A binder for this site on an XRE family transcriptional regulator from Paenibacillus faced a mixed chemical problem. Leucine and isoleucine side chains lay among lysines, arginines and acidic residues, so covering the hydrophobic surface also meant accommodating the charges beside it.

Target sequence: MDLHPGEIMKLCRIRKKLSQEKLAIDINEIYLAQLTYQMQISRIEAGIEEPNEQLKSAIERALGRLIWTQNNKEA

Starting binder, a helical miniprotein of 88 residues: MSSEEVKEEAVEFMKRMGFTEEDIEEQREEFNGDTELLFDEFELMVSVFERVKNGEGSMEGFIELLEELLDEEQLERFKKKVLEELKQ

Backbone model:
Amino acid sequence: MDLHPGEIMKLCRIRKKLSQEKLAIDINEIYLAQLTYQMQISRIEAGIEEPNEQLKSAIERALGRLIWTQNNKEA
Amino acid sequence: MSSEEVKEEAVEFMKRMGFTEEDIEEQREEFNGDTELLFDEFELMVSVFERVKNGEGSMEGFIELLEELLDEEQLERFKKKVLEELKQ
Repeated sequence: MDLHPGEIMKLCRIRKKLSQEKLAIDINEIYLAQLTYQMQISRIEAGIEEPNEQLKSAIERALGRLIWTQNNKEA
Repeated sequence: MSSEEVKEEAVEFMKRMGFTEEDIEEQREEFNGDTELLFDEFELMVSVFERVKNGEGSMEGFIELLEELLDEEQLERFKKKVLEELKQ
């Protein structure tokens, strides 16, 4: 699939019928911390901001899909 | 161009590609009336299609995206319109 990680994230979020705000809330609830917020989700999906490793893992956990780690194949 | 004008262009693209008013309303109901989700879906499709038209993406990748977002009937209509568009 020819999507960059932010677009894969957006696709997964849409399929789960989550707004950007709801996704941010879900992430923060899972981790019991304010890891992110709606505008940060928006910037990541647009390809403007690269999330740190903790946030990458949090997003993948909340969406139930590997996005940045699906490149497991040997390079 | 305002964000409302961008949304209108995405809707017009979807209609040109075979989405009926009923299809659009069904998607709105799927999203519990959340028009931001509806718009997010349409924008993603438009963005990826434009990259394919510009030689920056693959048709195979676009079809995979459509398969994740559309039911079989919608997908077949959309695929036919895409092929017609590219022949021009």

All structures and binding effects described here were computed, and none was measured. At the start, the binder's third and fourth helices covered target Leu11 and Ile14, with salt bridges around the edge. A script made each variant from the template, meaning the best design so far. Changes always refer to the binder.

## Variant 1: positions 41, 51 and 68

The changes were p.Glu41Met/p.Arg51Tyr/p.Glu68Asn. In the binder's third helix, Glu41 had rested on target Ile14 and Arg51 had paired with target Glu7. In the fourth, Glu68 had covered target Leu11 and formed salt bridges with target Arg15 and Arg65. With these changes in place, the target was predicted to be engaged far worse than by the template. No reliable pose emerged, perhaps because charge pairs were removed at separate sites together.

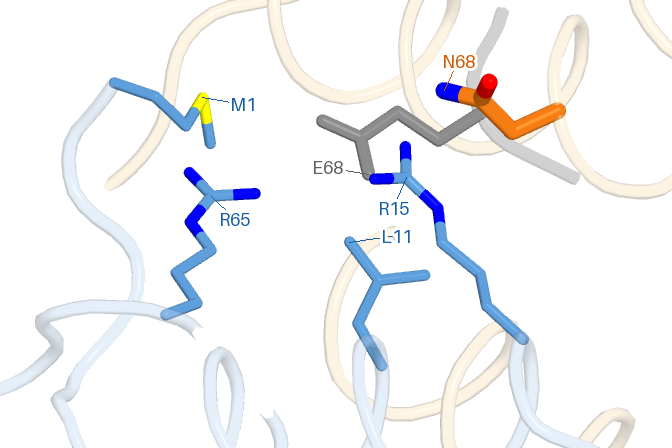
The p.Glu68Asn change near target Leu11, Arg15 and Arg65, with the old side chain gray, the new one orange and target residues blue. Each close-up shows one of several predicted models, with close polar atoms joined by dashes; a bond that most other predictions lack is treated as absent in the text.

## Variant 2: positions 57, 65 and 68

In p.Gly57Leu/p.Leu65Met/p.Glu68Gln, the loop glycine had only grazed target Asp2, Leu65 had lain on target Leu11, and Glu68 had paired with the arginines. Predicted binding strength seemed higher than for the template, and this variant replaced it.

Leu57 now packed against target Asp2 and Leu3, Met65 spanned target Leu3 and Leu11, and Gln68 hydrogen-bonded to target Arg15. Binder Val48 also reached target Leu3, and the backbone of binder Glu30 bonded to target Lys17. Better burial of Leu3 plausibly outweighed the lost salt bridges, although no change was isolated.

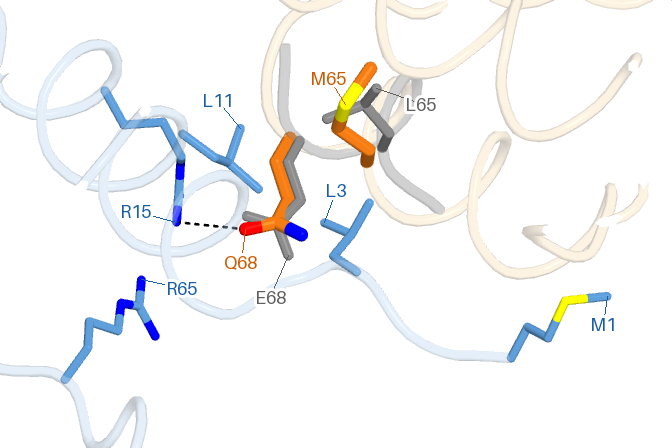
The p.Leu65Met/p.Glu68Gln changes near target Leu3, Leu11, Arg15 and Arg65.

## Variant 3: positions 37 and 40

The pair p.Leu37Tyr/p.Asp40Ser altered the third helix. Leu37 had contacted target Lys17 and Leu18, while Asp40 had lain against target Lys10 and Ile14 and paired with target Arg13. Once altered, the binder was expected to hold the target much more loosely. It found no dependable pose, which could reflect crowding by the ring, loss of the salt bridge, or both.

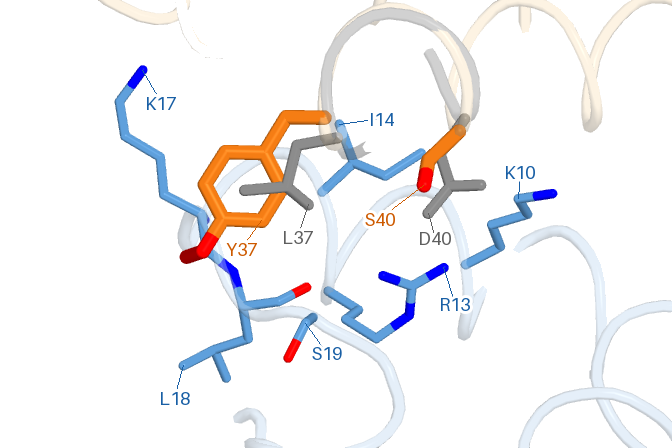
The p.Leu37Tyr/p.Asp40Ser changes near target Arg13, Ile14, Lys17 and Leu18.

## Variant 4: positions 31 and 48

Before p.Phe31Leu/p.Val48Thr, the second-helix phenylalanine had packed on target Ile14 and Lys17, and the third-helix valine on target Leu3 and Glu7. The predicted effect was a probable improvement, and the variant became the template.

Leu31 scarcely reached its old partners, and Thr48 kept only target Glu7. A hydroxyl may suit that acidic neighbor, but the reduced contacts did not explain the gain.

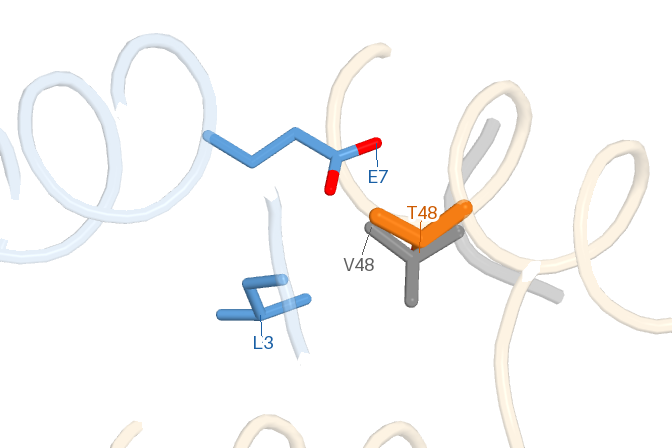
The p.Val48Thr change near target Leu3 and Glu7.

## Variant 5: positions 32, 48 and 57

Next came p.Asn32Glu/p.Thr48Asn/p.Leu57Glu. Loop residue Asn32 had brushed target Lys17, Thr48 had met target Glu7, and Leu57 had covered target Asp2 and Leu3. The modelled variant engaged the target far worse than the template did.

Glu32 gained contact with target Lys17, but Asn48 and Glu57 made only glancing contacts. A carboxylate was probably a poor cover for target Leu3, particularly beside acidic Asp2.

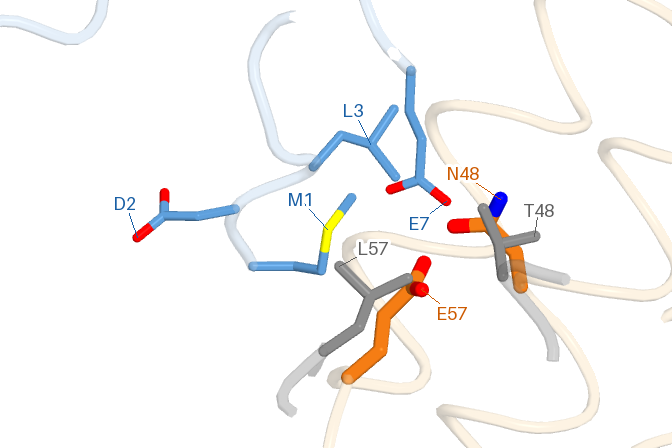
The p.Thr48Asn/p.Leu57Glu changes near target Asp2, Leu3 and Glu7.

## Variant 6: positions 30, 44 and 69

With p.Glu30Leu/p.Leu44Gly/p.Leu69Gln, the changes spanned three helices. Glu30 had bonded through its backbone to target Lys17, Leu44 had sat among target Glu7, Lys10 and Leu11, and Leu69 had touched target Leu11. Computed binding strength fell far below the template's, with no convincing pose. Removing both leucines probably uncovered target Leu11, and glycine may also have weakened the helix.

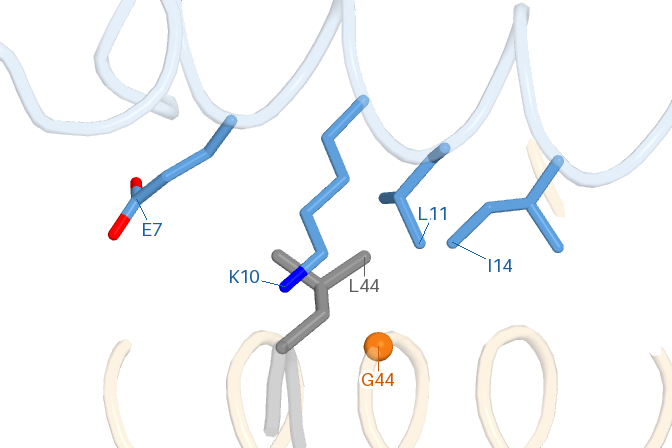
The p.Leu44Gly change near target Glu7, Lys10, Leu11 and Ile14.

## Variant 7: positions 58 and 68

The changes p.Ser58Trp/p.Gln68Trp replaced a loop serine that skimmed target Asp2 and the glutamine that lay on target Leu11 and bonded to target Arg15. The resulting binder was predicted to bind more loosely.

Trp58 packed on target Met1 and made a backbone hydrogen bond with it. Trp68 lay against target Leu11, Arg15 and Arg65 but lacked the hydrogen bond to Arg15. The added surface apparently did not compensate for that loss or for accommodating the bulky rings.

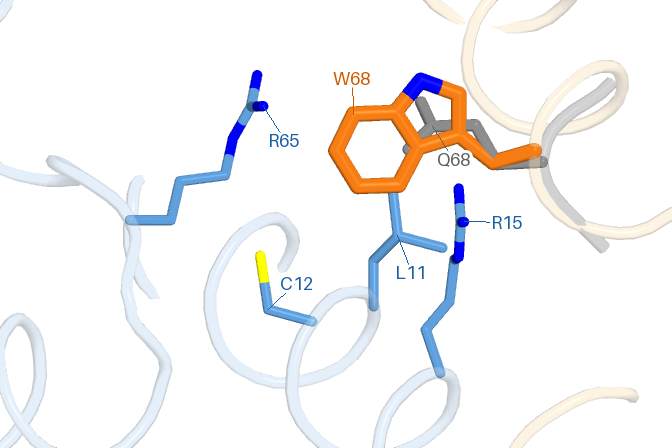
The p.Gln68Trp change near target Leu11, Arg15 and Arg65.

## Variant 8: positions 8 and 37

In p.Glu8Ala/p.Leu37Val, the first-helix glutamate had no lasting target contact, whereas Leu37 had touched target Ile14, Lys17 and Leu18. The prediction was a probable wash, so the template stayed.

Val37 exchanged target Leu18 for Ser19, and binder Leu31 settled against target Lys17. A smaller aliphatic side chain seemed sufficient at 37.

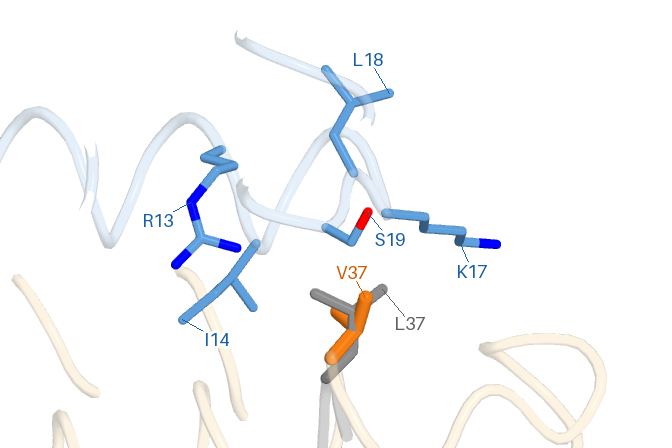
The p.Leu37Val change near target Ile14, Lys17, Leu18 and Ser19.

## Variant 9: positions 41, 51 and 65

The set p.Glu41Gln/p.Arg51Tyr/p.Met65Phe altered Glu41 on target Ile14, Arg51 in its salt bridge with target Glu7, and Met65 over target Leu3 and Leu11. With it in place, predicted engagement was far worse than the template's.

Gln41 and Phe65 kept the old partners, and Tyr51 touched target Leu3 and hydrogen-bonded to target Glu7. However, the Arg51 charge pair was gone, binder Thr48 lost target Glu7, and binder Leu57 lost target Asp2 and Leu3. The rings may have displaced their neighbors.

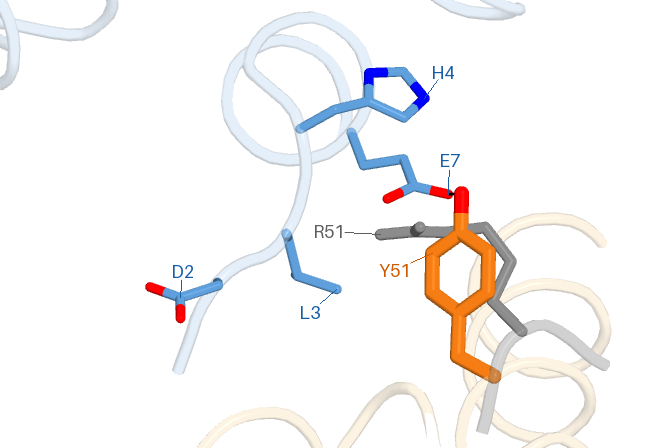
The p.Arg51Tyr change near target Asp2, Leu3, His4 and Glu7.

## Variant 10: positions 30, 40 and 44

Before p.Glu30Tyr/p.Asp40Leu/p.Leu44Gln, Glu30 had bonded to target Lys17, Asp40 had paired with target Arg13, and Leu44 had packed on target Glu7, Lys10 and Leu11. Predicted binding strength seemed far lower, and the pose was unresolved. The changes likely inverted the local chemistry, with a hydrocarbon facing arginine and an amide facing leucine.

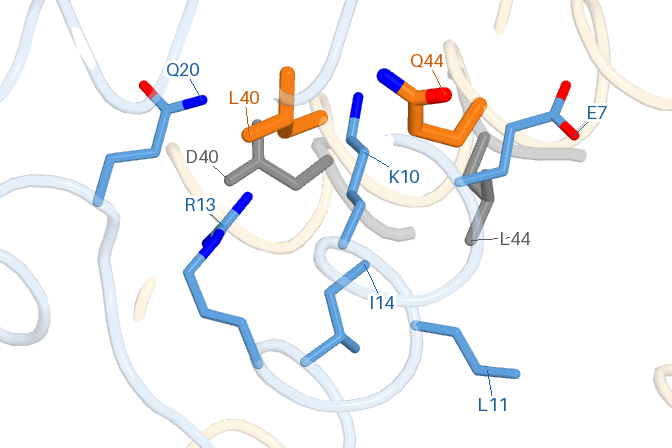
The p.Asp40Leu/p.Leu44Gln changes, laid onto the template's pose, near target Lys10, Leu11, Arg13 and Ile14.

## Variant 11: positions 32, 37 and 44

The combination p.Asn32Lys/p.Leu37Tyr/p.Leu44Glu replaced Asn32 at the fringe of target Lys17, Leu37 on target Ile14, Lys17 and Leu18, and Leu44 on target Glu7, Lys10 and Leu11. This binder was expected to bind far more loosely, and could not be placed reliably. Glu44 would have brought charge against target Leu11 and Glu7, though Tyr37 was again a suspect.

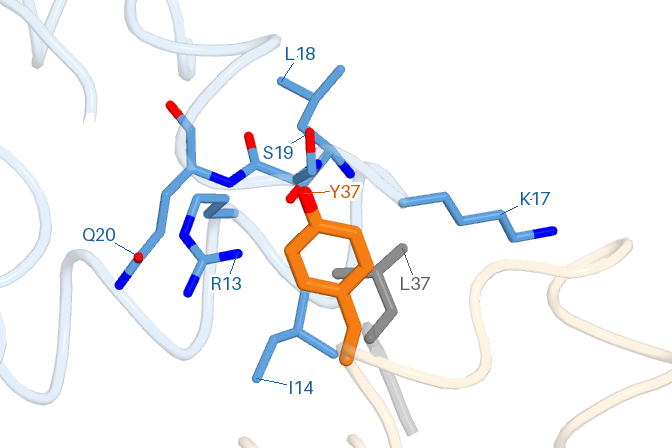
The p.Leu37Tyr change, laid onto the template's pose, near target Ile14, Lys17 and Leu18.

## Variant 12: positions 30 and 40

In p.Glu30Trp/p.Asp40Pro, the old residues had supplied the backbone bond to target Lys17 and the salt bridge to target Arg13. The computed effect was a probable impairment, and a large one. No trustworthy pose was found. Proline removed the charge and could have distorted the third helix, but the tryptophan's share was unknown.

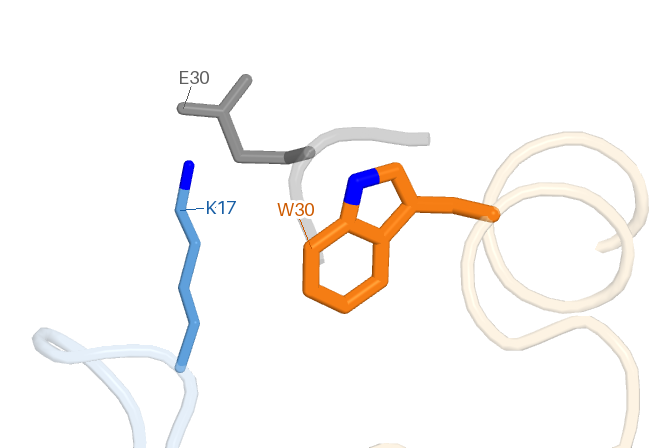
The p.Glu30Trp change, laid onto the template's pose, near target Lys17.

## Variant 13: positions 48, 65 and 68

The changes p.Thr48Asn/p.Met65Val/p.Gln68Phe affected Thr48 at target Glu7, Met65 across target Leu3 and Leu11, and Gln68 at target Leu11 and Arg15. The target was predicted to be engaged far worse, with no settled pose. Valine probably lacked methionine's reach, and phenylalanine's side chain could not replace the hydrogen bond to Arg15.

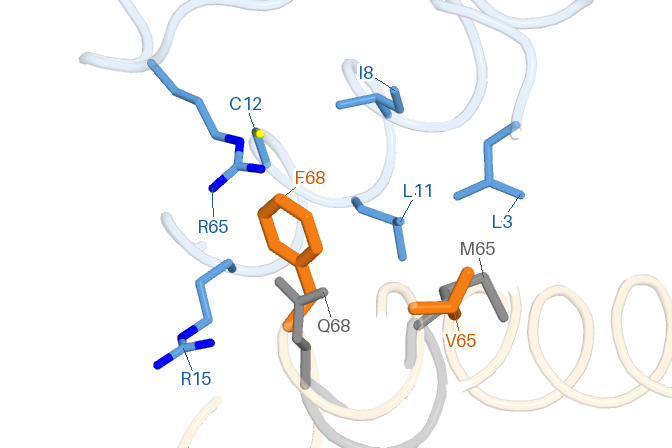
The p.Met65Val/p.Gln68Phe changes near target Leu3, Leu11 and Arg15.

## Variant 14: positions 44, 51 and 57

Before p.Leu44Asn/p.Arg51Ser/p.Leu57Met, Leu44 had covered target Glu7, Lys10 and Leu11, Arg51 had paired with target Glu7, and Leu57 had met target Asp2 and Leu3. Modelled binding strength was far below the template's. The pose was uncertain, plausibly because central packing and the neighboring salt bridge disappeared together.

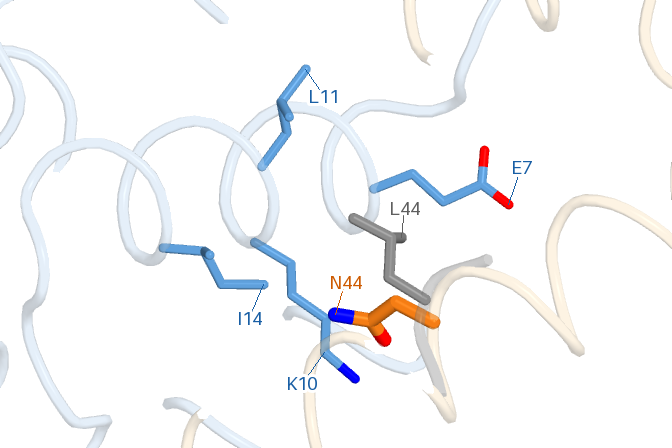
The p.Leu44Asn change, laid onto the template's pose, near target Glu7, Lys10, Leu11 and Ile14.

## Variant 15: positions 1, 30 and 37

In p.Met1Gln/p.Glu30Ser/p.Leu37Val, the binder's Met1 had no stable target contact, Glu30 had bonded through its backbone to target Lys17, and Leu37 had touched target Ile14, Lys17 and Leu18. With these changes, the binder was predicted to bind more tightly, and it became the template.

Ser30 preserved the backbone bond, Val37 added target Ser19, and Gln1 stayed clear of the interface. Binder Arg51 gained packing on target Glu7, and binder Gln68 added a backbone hydrogen bond to target Arg15. The binder may have seated slightly differently. Val37 had brought no gain in variant 8, so it could not simply be credited here.

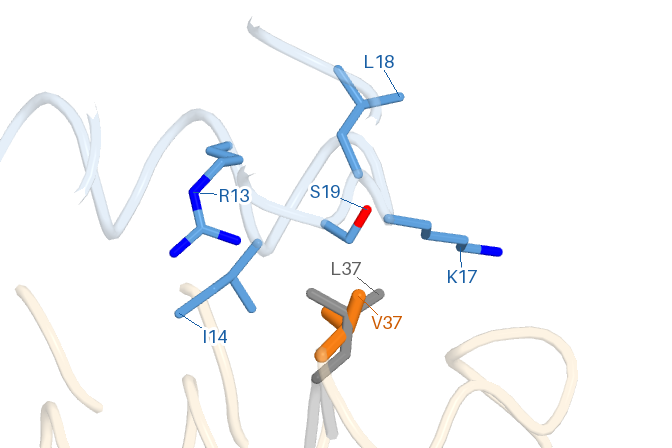
The p.Leu37Val change near target Ile14, Lys17, Leu18 and Ser19.

## Variant 16: positions 30, 40 and 68

The set p.Ser30Leu/p.Asp40Tyr/p.Gln68Tyr replaced the residues bonded to target Lys17, Arg13 and Arg15, respectively. The prediction was a probable severe impairment, without a credible pose. Larger, less polar side chains presumably fitted this basic rim poorly.

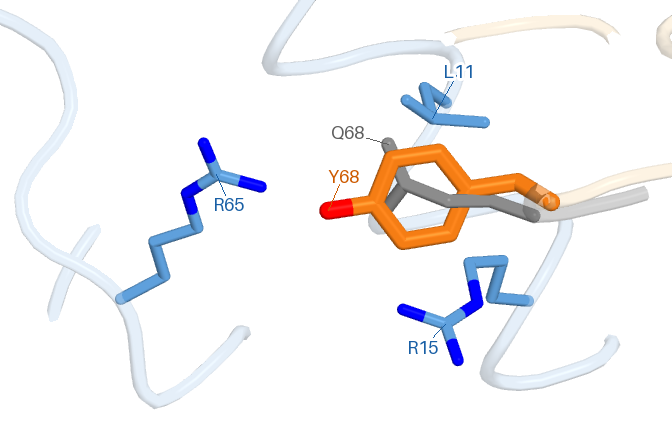
The p.Gln68Tyr change, laid onto the template's pose, near target Leu11, Arg15 and Arg65.

## Variant 17: positions 8, 19 and 67

None of the residues altered by p.Glu8Ala/p.Phe19Gln/p.Glu67Ser, in the first helix, a loop and the fourth helix, had steadily touched the target. The modelled variant engaged it about as well as the template, which was retained.

The replacements also stayed off the interface, which probably explained the tolerance. Binder Leu31 gained packing on target Lys17, while binder Arg51 lost its packing on target Glu7.

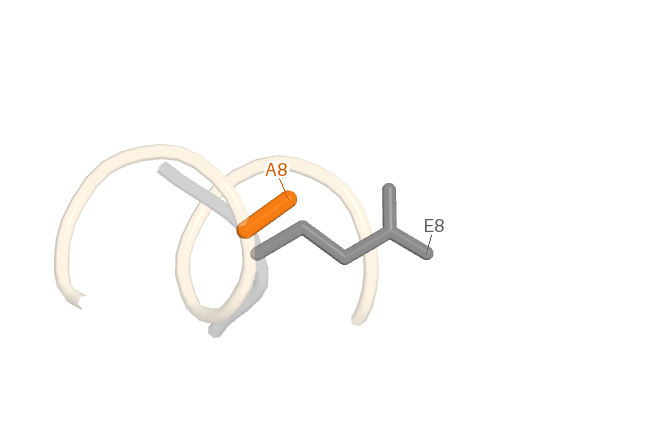
The p.Glu8Ala change, with no target residue close enough to be drawn.

## Variant 18: positions 43, 44 and 68

Before p.Glu43Ser/p.Leu44Phe/p.Gln68Met, Glu43 had grazed target Lys10, Leu44 had packed on target Glu7, Lys10, Leu11 and Ile14, and Gln68 had bonded to target Arg15 through both side chain and backbone. Predicted binding strength seemed far lower than the template's.

Phe44 kept all of leucine's partners, but binder Thr48 lost target Glu7, and Ser43 made no steady contact. Met68 retained its packing and backbone bond but lost the side-chain bond. Hydrophobicity alone seemed insufficient, with shape at 44 and polarity at 68 both possible causes.

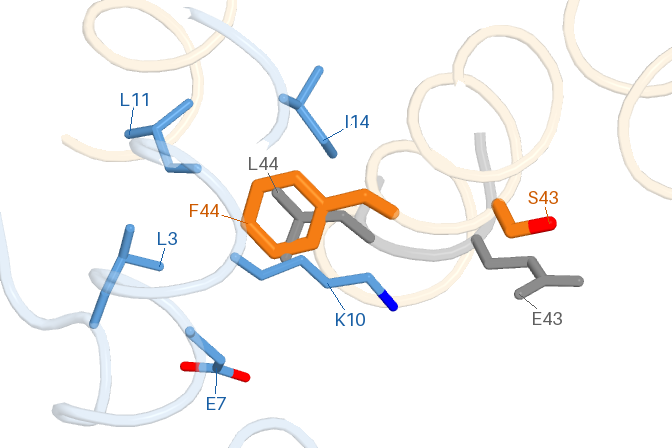
The p.Glu43Ser/p.Leu44Phe changes near target Glu7, Lys10, Leu11 and Ile14.

## Variant 19: positions 32 and 73

In p.Asn32Gly/p.Glu73Asp, the loop asparagine had brushed target Lys17, and the fifth-helix glutamate had no persistent target contact. The changed binder was expected to bind about as before, and the template stood. Contacts at both positions were unchanged, consistent with peripheral roles.

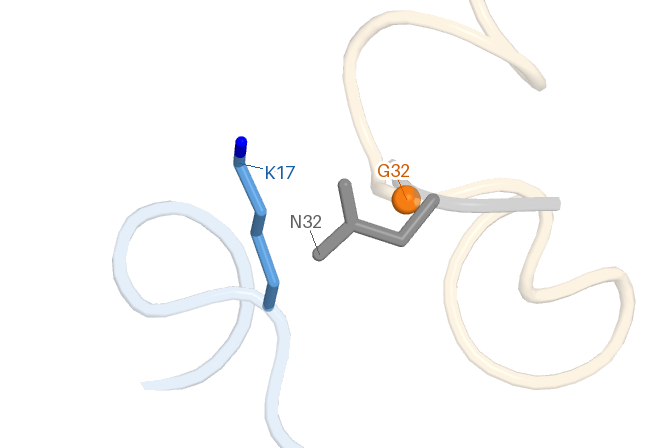
The p.Asn32Gly change near target Lys17.

## What the target wanted

The best design was variant 15, which carried p.Met1Gln/p.Glu30Ser/p.Phe31Leu/p.Leu37Val/p.Val48Thr/p.Gly57Leu/p.Leu65Met/p.Glu68Gln. It had a confidently modelled interface and was predicted to bind far better than the starting binder.

Final sequence: QSSEEVKEEAVEFMKRMGFTEEDIEEQRESLNGDTEVLFDEFELMVSTFERVKNGELSMEGFIEMLEQLLDEEQLERFKKKVLEELKQ

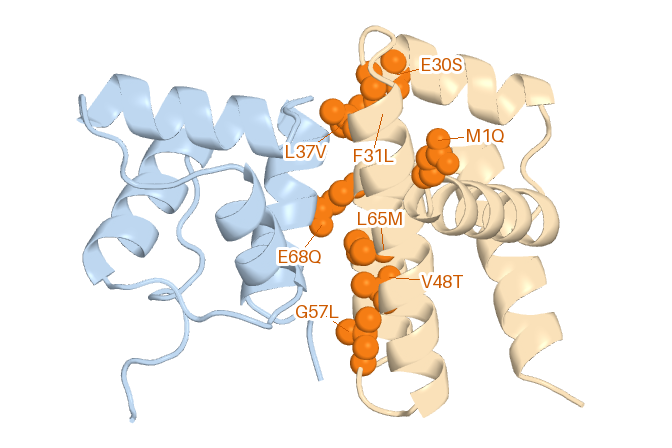
The whole final complex, with the target pale blue, the binder pale orange and side chains that differ from the start as orange spheres.

The predictions favored an aliphatic center. Binder Leu44, Met65 and Leu69 surrounded target Leu11, while Leu57 joined Met65 over target Leu3. Valine or leucine at 37 covered target Ile14 and Lys17, with binder Glu41 also resting on Ile14.

Around that center, they favored matched polar groups on the binder: Asp40 for target Arg13, Arg51 and a compact Thr48 for target Glu7, and Gln68 for target Arg15. Position 30 bonded to target Lys17 through its backbone, and serine sufficed there.

They disfavored variants that replaced Leu44, Asp40 or Arg51, put a charge at 57, placed large hydrophobic residues at 30, or introduced aromatic rings at 37, 65 or 68. Because changes always came in groups, these preferences remained inferences, firmest where different combinations agreed, as at 40 and 44.